A helical surface that mixes greasy side chains with charged ones poses two chemical problems at once: a binder has to cover the nonpolar patches and compensate any charge it pulls away from water. Here the surface belongs to the abortive infection protein AbiGI from Bacillota, and the binder is a 73-residue minibinder. All structures and binding changes come from prediction, and none is measured at the bench.

Target sequence: MLDMILARKLVIHMKSIEQLVDPSGVILTRDAEESGISKYALYAFLEKNSFEKVGQGIYVSPTAWADELYILSLRCPKGVISHDEALYHYGLIDREPLQRTITVYTGYSTSRLTRGGIKVFTVKKELLGLGKIVVSTSFGHNIPMYDMDRTICDLIRNRSRFEIQDYQMALQSYIRNKNKDLNKLMGYAKAFHVDAKVREYMEVML

Starting binder: NPEPPSEAYLEMAEKLDKLVKEAEKSGNPKAIRRAKTAREAYLLLQFQSDLPQSVLNAKMDSLIEDIREEIKQ

Predicted structure:
């Protein structure tokens, strides 16, 4: 009788844990804890279903299409998805980036990110939040990303970090984009002390 | 296949090449930056400006003259 009661409780906990797995196959240990699920029941579920640990408290189903940008944002909560990823998100380039791309503050320890194949940019800490918004991934998760106009400022600031085809396409696409905000662009450019160059670009391209 | 560049486009690209050389000879760092940026931006447009070629080139001629004034400073 006691063994059947324990087995039934474990089955009930496993059904509750399944409901915490999001549509992209991600489960967070903090969500299980907040739902009152024991560590024992959680780890039994993770082991039984062969979930892969992809960061502290972050597990992904082996059969799911992982939302890599969401996972990156969870692993690096102080970072902002940027540059190549943001360009692709806004439709300013037509090729999916080979590397996921994030911006962190100067002095952030980046070795784990770069060993994991992440393209990393740095800015002064006081500029990290400038132009940061929340966007939805293709899986419906919310992630921090720079707005389109900050992304173009970053593109121009970092010309040498981009292939010429992507750089050209991004600038041409931006000029034709009805949602561009040139006042925002110039404000960001001023904050990075590149407003002269950005203005000179716009004098020709507009 | 995209269309080849127009003669007017190529002629303006040559004008901008000459402007960069003029700015470099002057040693004026602001003029050098402006000339190189103008040339780079013009080449990046590559037949995809919404402006007619004659309007774009008139704008570029005005910009070239402005940069030449900068060279004299």
């Amino acid at each position: 009788m006691l063994d059947m009661i324990l087995a039934r409780k474990l089955v009930i906990h496993m059904k509750s844990i399944e409901q915490l797995v999001d549509p992209s196959g991600v489960i967070l240990t903090r969500d299980a804890e907040e739902s009152g699920i024991s560590k024992y029941a959680l780890y039994a579920f993770l082991e039984k279903n062969s979930f892969e640990k992809v960061g502290q408290g972050i597990y992904v189903s082996p059969t799911a299409w992982a939302d890599e940008l969401y996972i990156l944002s969870l692993r690096c909560p102080k970072g902002v998805i940027s540059h190549d990823e943001a360009l692709y998100h806004y439709g300013l380039i037509d090729r999916e980036p080979l590397q996921r791309t994030i911006t962190v503050y100067t002095g952030y320890s980046t070795s784990r990110l770069t060993r994991g194949g992440i393209k990393v940019f740095t800015v002064k800490k006081e500029l990290l939040g400038l132009g940061k918004i929340v966007v939805s991934t293709s899986f419906g998760h919310n992630i921090p990303m720079y707005d389109m106009d900050r992304t173009i400022c970053d593109l121009i600031r970092n010309r040498s970090r981009f292939e010429i085809q992507d750089y050209q396409m991004a600038l041409q696409s931006y000029i034709r984009n009805k949602n561009k905000d040139l006042n925002k662009l110039m404000g960001y450019a001023k904050a990075f002390h590149v407003d002269a160059k950005v203005r000179e670009y716009m004098e020709v391209m507009l | 296949n995209p269309e080849p560049p127009s003669e007017a486009y190529l002629e303006m690209a040559e004008k901008l090449d000459k402007l960069v050389k003029e700015a470099e000879k002057s040693g004026n760092p602001k003029a050098i930056r402006r000339a190189k940026t103008a040339r780079e931006a013009y080449l990046l447009l590559q037949f995809q400006s919404d402006l007619p070629q004659s309007v774009l080139n008139a704008k570029m001629d005005s910009l070239i003259e402005d940069i030449r004034e900068e060279i004299k400073q």

At the start, binder helix 2 lays Ala41, Leu44 and Leu45 across the target's Tyr167, Tyr201, Val204 and Met205. Binder Arg33, Glu40 and Asp50 form salt bridges with target Glu200, Arg159 and Arg176, respectively. Each design is built on the template, the best binder so far.

Design 1 is p.Arg33Asn + p.Leu45Arg + p.Asp50Glu. Judged against the template, its predicted hold on the target is looser. The model cannot place it reliably, so the new contacts are unknown. Asn33 lacks the charge that paired with target Glu200, and Arg45 brings a charge to where leucine met target Val204 and Met205. Either could be costly.

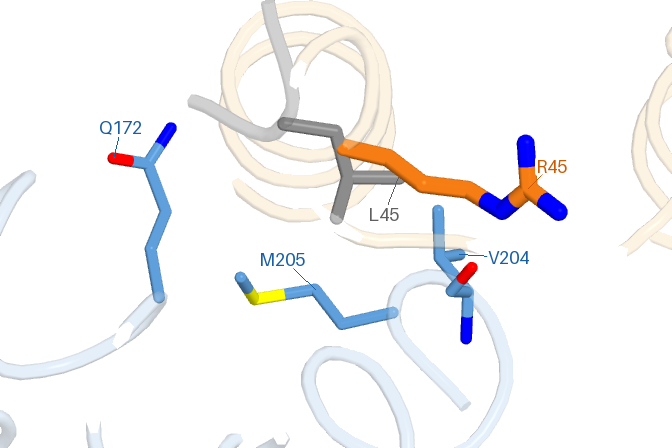
p.Leu45Arg beside target Gln172, Val204 and Met205, with the old side chain gray, the new one orange and target residues blue. Throughout, dashed lines are the polar contacts of just the one model drawn; the text goes by what most predictions agree on, which may be fewer bonds.

Design 2 is p.Thr37Lys + p.Gln48Leu + p.Ser49Glu. Our model suggests that this set greatly hinders recognition of the target. No dependable complex emerges. Thr37 lay against target Glu200 and Tyr201, where a long lysine may not fit, and the other mutations alter the loop facing target Arg176.

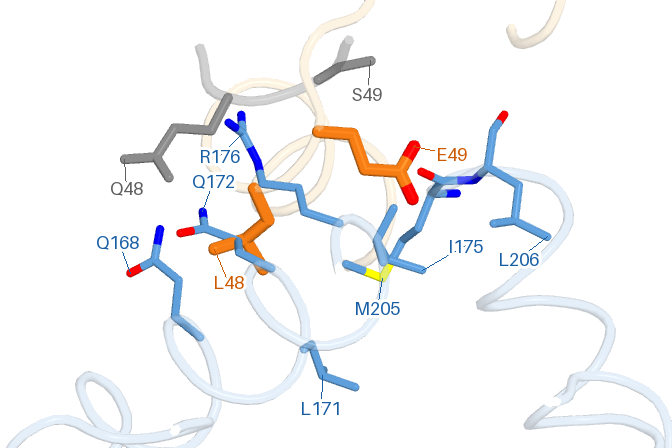
p.Gln48Leu and p.Ser49Glu overlaid on the template's pose, near target Gln172, Arg176 and Met205.

Design 3 is p.Pro29Lys + p.Gln46Tyr + p.Gln48Phe. After these mutations, the computed affinity is much lower. Of the old residues, only Gln48 was well engaged, resting on target Gln172 and Arg176. With the binding mode unresolved, the loss cannot be assigned to one mutation.

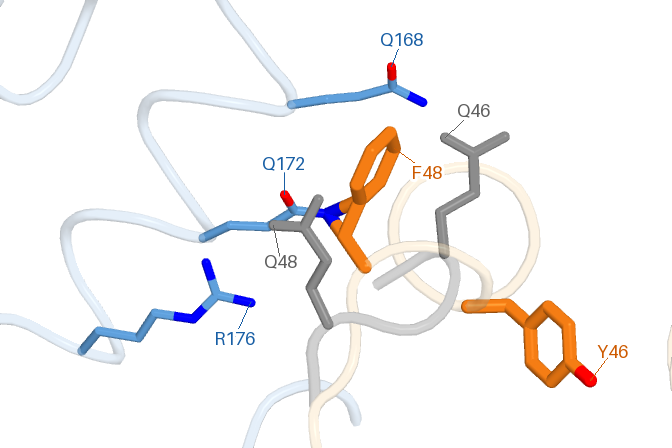
p.Gln48Phe and p.Gln46Tyr with target Gln168, Gln172 and Arg176.

Design 4 is p.Arg34Gln + p.Glu40Pro + p.Gln48Asn + p.Asp50Gly. Against the target, this form is predicted to perform far worse than the template. Its placement is uncertain. It gives up the acids that paired with target Arg159 and Arg176, and proline probably distorts helix 2.

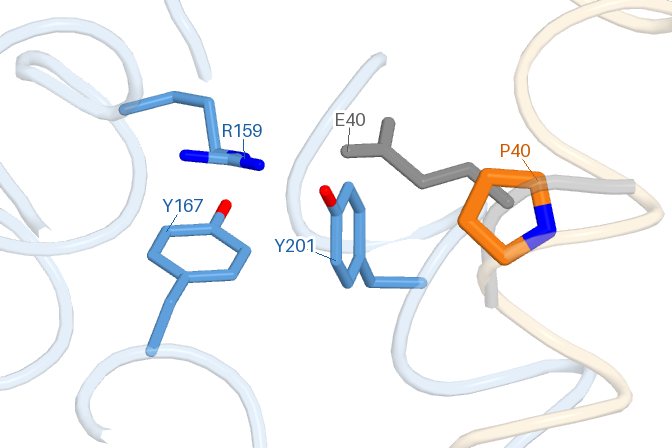
p.Glu40Pro overlaid on the template's pose, near target Arg159, Tyr167 and Tyr201.

Design 5 is p.Ala41Leu + p.Gln48Phe + p.Ser49Asp + p.Leu51Met. Its modelled hold is firmer than the template's. Leu41 keeps alanine's partners, target Tyr201 and Val204, while Phe48 and Met51 now reach target Met205. Where serine only grazed target Arg176, Asp49 forms a salt bridge, and it adds a backbone hydrogen bond with target Gln172. The extra nonpolar cover and charge pairing plausibly outweigh the backbone hydrogen bonds lost at binder Leu44 and Lys59. Phe48 also appears in design 3, so its company evidently matters. This becomes the template.

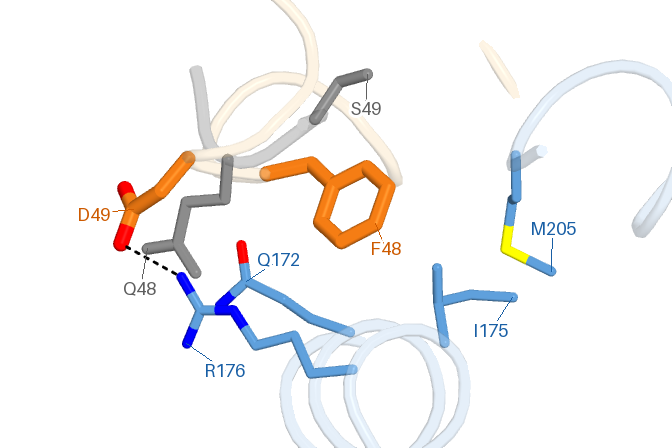
p.Gln48Phe and p.Ser49Asp with target Gln172, Ile175, Arg176 and Met205.

Design 6 is p.Glu40Asp + p.Leu45Gln + p.Asp49Gly + p.Asp61Glu. The model suggests that recognition suffers severely. It settles on no clear orientation. Gly49 cannot pair with target Arg176, Gln45 is polar beside target Val204 and Met205, and the shorter Asp40 may fall short of target Tyr201.

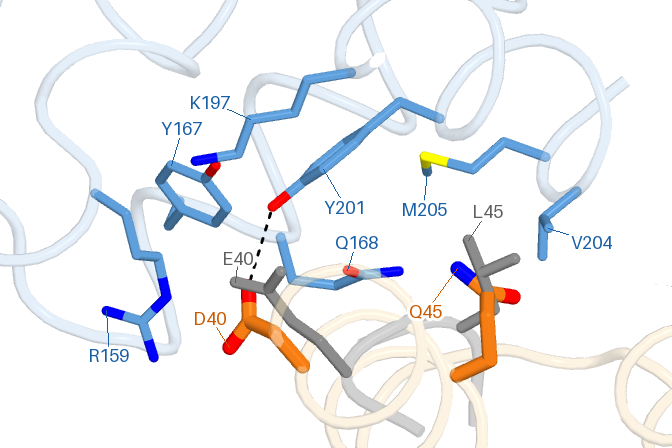
p.Glu40Asp and p.Leu45Gln with target Arg159, Tyr201, Val204 and Met205.

Design 7 is p.Lys30Glu + p.Gln46Tyr + p.Phe47Gly. The expected affinity is lower. None of the old side chains held the target closely, but Glu30 now sits near the like-charged target Glu200. The loop's contacts also change: Phe48 trades target Met205 for Arg176, and Asp49 loses its salt bridge and hydrogen bond. The cost may therefore be indirect.

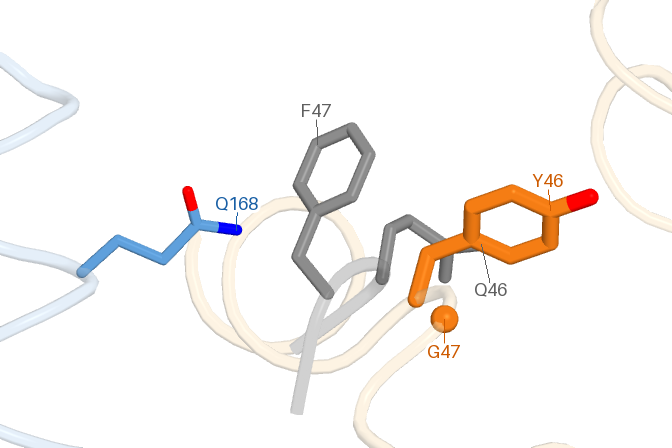
p.Phe47Gly and p.Gln46Tyr near target Gln168.

Design 8 is p.Glu40Gln + p.Asp50Gln + p.Met51Val + p.Leu63Gln. This form performs far worse than the template in prediction. No trustworthy arrangement is found. Neutral Gln50 cannot keep the salt bridge to target Arg176, Gln40 sheds another negative charge, and Val51 may be too short to reach target Met205.

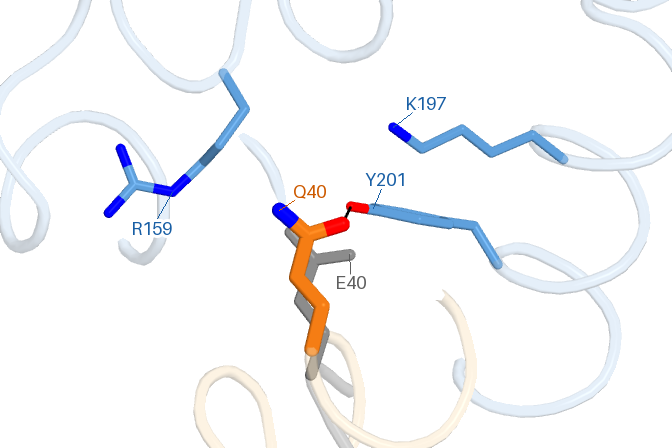
p.Glu40Gln with target Arg159, Lys197 and Tyr201.

Design 9 is p.Arg33Met + p.Glu40Val + p.Asp50Asn. Relative to the template, the predicted grip is much looser. The docking is again ambiguous. The likely cost is the side chains that bridged to target Glu200 and Arg176 and hydrogen-bonded to target Tyr201.

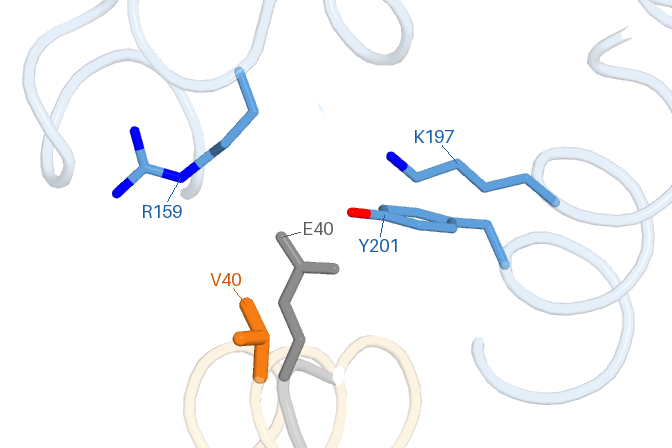
p.Glu40Val with target Arg159, Lys197 and Tyr201.

Design 10 is p.Lys30Glu + p.Arg39Gln + p.Phe47Gly. Our model suggests that this set enhances recognition. Binder Leu44 gains a backbone hydrogen bond with target Gln168, and Asp49 keeps its partners. Gln39 makes no lasting contact, Gly47 only brushes target Gln172, and Glu30 again approaches target Glu200. The design differs from design 7 only at positions 39 and 46, neither steadily in contact, so the contacts explain the reversal poorly. It becomes the template.

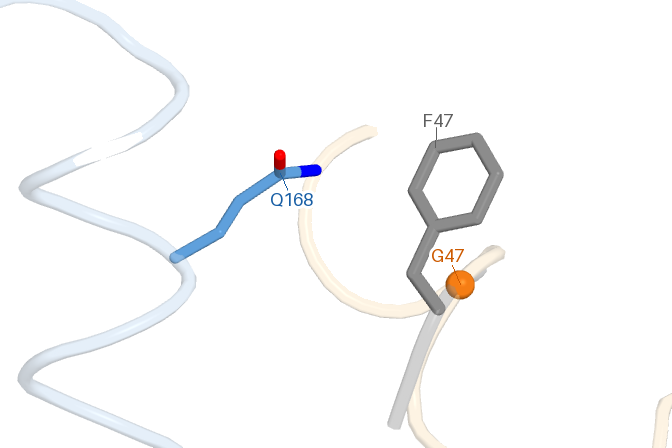
p.Phe47Gly near target Gln168.

Design 11 is p.Glu40Arg + p.Asp49Arg + p.Asp50Phe + p.Lys59Glu. The computed affinity falls sharply. Although the geometry is undetermined, repulsion is a reasonable guess: arginines replace acids that paired with target Lys197 and Arg176. Asp50's salt bridge goes too, as does the lysine that hydrogen-bonded to the backbone of target Leu206.

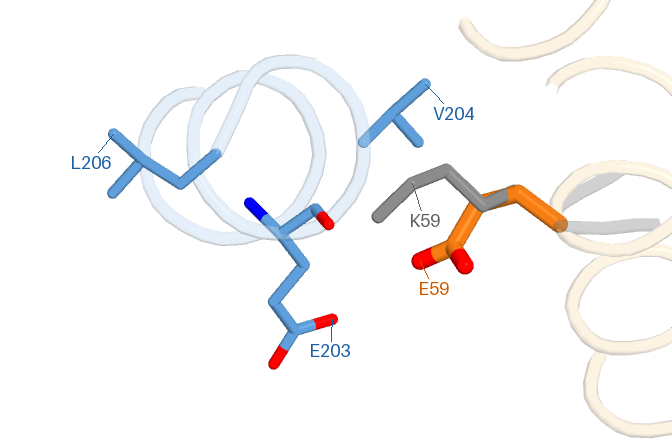
p.Lys59Glu overlaid on the template's pose, near target Glu203, Val204 and Leu206.

Design 12 is p.Arg34Lys + p.Leu44Met + p.Phe48Leu + p.Asp50Tyr. It is predicted to perform far worse than the template. Lys34 drops arginine's salt bridge to target Glu200, Met44 leaves target Tyr201 for Ile164 and Gln168, and Leu48 misses target Leu171 and Met205, which phenylalanine covered. Tyr50 meets target Ile175 and the Met205 backbone, but the Arg176 salt bridge is gone. Binder Met51 also leaves target Met205, so the new contacts apparently cannot repay a less covered nonpolar patch.

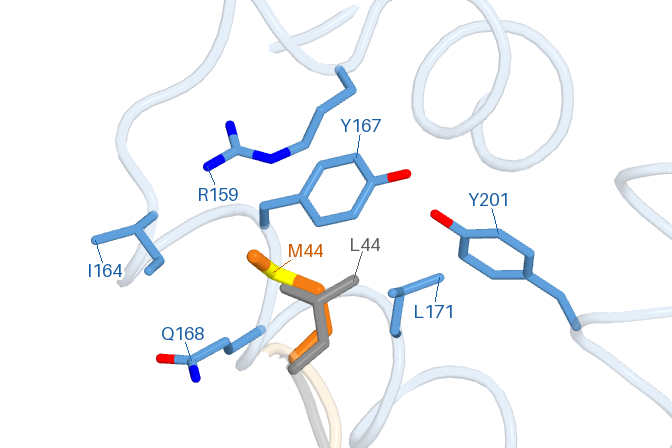
p.Leu44Met with target Ile164, Tyr167, Gln168 and Tyr201.

Design 13 is p.Glu30Ala + p.Arg34Ala + p.Leu43Met. Its modelled hold is neither firmer nor looser than the template's. The alanines remove both a repulsion and a salt bridge at target Glu200, which may cancel, and Met43 stays peripheral. Binder Thr37, Ala38 and Leu41 pick up contacts with that glutamate, while Phe48 loses target Leu171. The template stays.

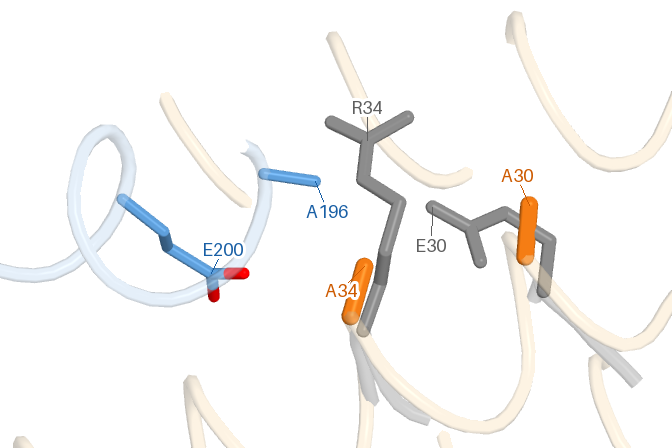
p.Arg34Ala and p.Glu30Ala near target Ala196 and Glu200.

Design 14 is p.Leu41Val + p.Leu43Lys + p.Leu45Ala + p.Gln46Tyr. The model suggests improved recognition. Ala45 largely withdraws from target Val204 and Met205, yet Val41 keeps target Tyr201 and Val204 and, along with Leu44, now reaches Met205. Smaller side chains may let the helix settle closer. Lys43 and Tyr46 make little or no contact. This becomes the template.

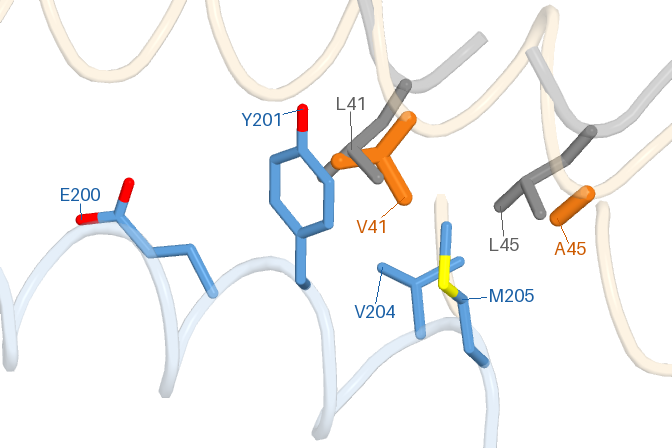
p.Leu41Val and p.Leu45Ala with target Tyr201, Val204 and Met205.

Design 15 is p.Glu40Lys + p.Phe48Arg + p.Asp49Gly + p.Lys59Phe. The expected affinity is far lower. No credible complex is obtained. Lys40 would face target Arg159, Arg48 puts charge where a ring covered target Leu171 and Met205, and Gly49 and Phe59 remove polar anchors.

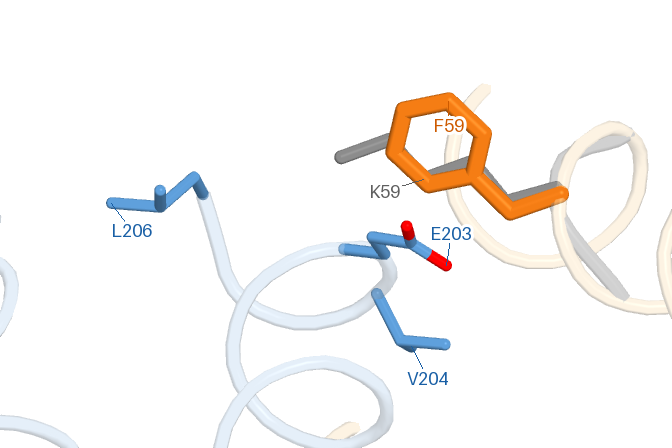
p.Lys59Phe overlaid on the template's pose, near target Glu203, Val204 and Leu206.

Design 16 is p.Leu44Ile + p.Lys59Met + p.Met60Val. This form is predicted to fare far worse than the template. Ile44 exchanges target Tyr201 for Leu171. Met59 still touches target Val204 but has no amine to bond with the Val204 and Leu206 backbone, and Val60 loses contact, so helix 3 probably holds less well. Binder Met51 also slips off target Met205.

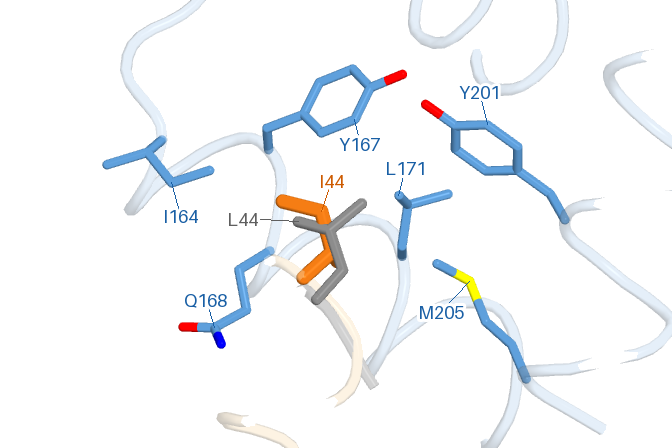
p.Leu44Ile with target Tyr167, Leu171, Tyr201 and Met205.

The best overall is design 14, which builds on designs 5 and 10. Its interface is modelled with confidence, and it is predicted to bind far better than the starting binder.

Final binder: NPEPPSEAYLEMAEKLDKLVKEAEKSGNPEAIRRAKTAQEVYKLAYGFDDMPQSVLNAKMDSLIEDIREEIKQ

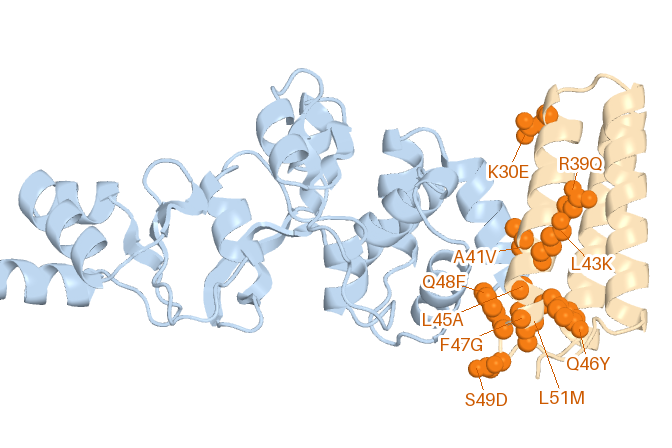
The final complex, with the target pale blue, the binder pale orange and side chains that differ from the start as orange spheres.

Since mutations always come in groups, the preferences at single positions are inferences. The predictions favor nonpolar cover over target Tyr167, Leu171, Tyr201, Val204 and Met205, supplied by binder Val41, Leu44, Phe48, Met51 and Met60, with room for a small alanine at 45. Around this they favor matched polar groups: binder Glu40 for target Arg159 and Tyr201, Asp49 and Asp50 for target Arg176, Arg33 for target Glu200, and Lys59 for the backbone at the target's end. Binder positions 30, 34 and 43 appear more forgiving. The predictions argue against removing or reversing the acids at 40, 49 and 50, putting a polar or charged side chain at 45, and replacing Leu44 or Lys59, even with something of similar size.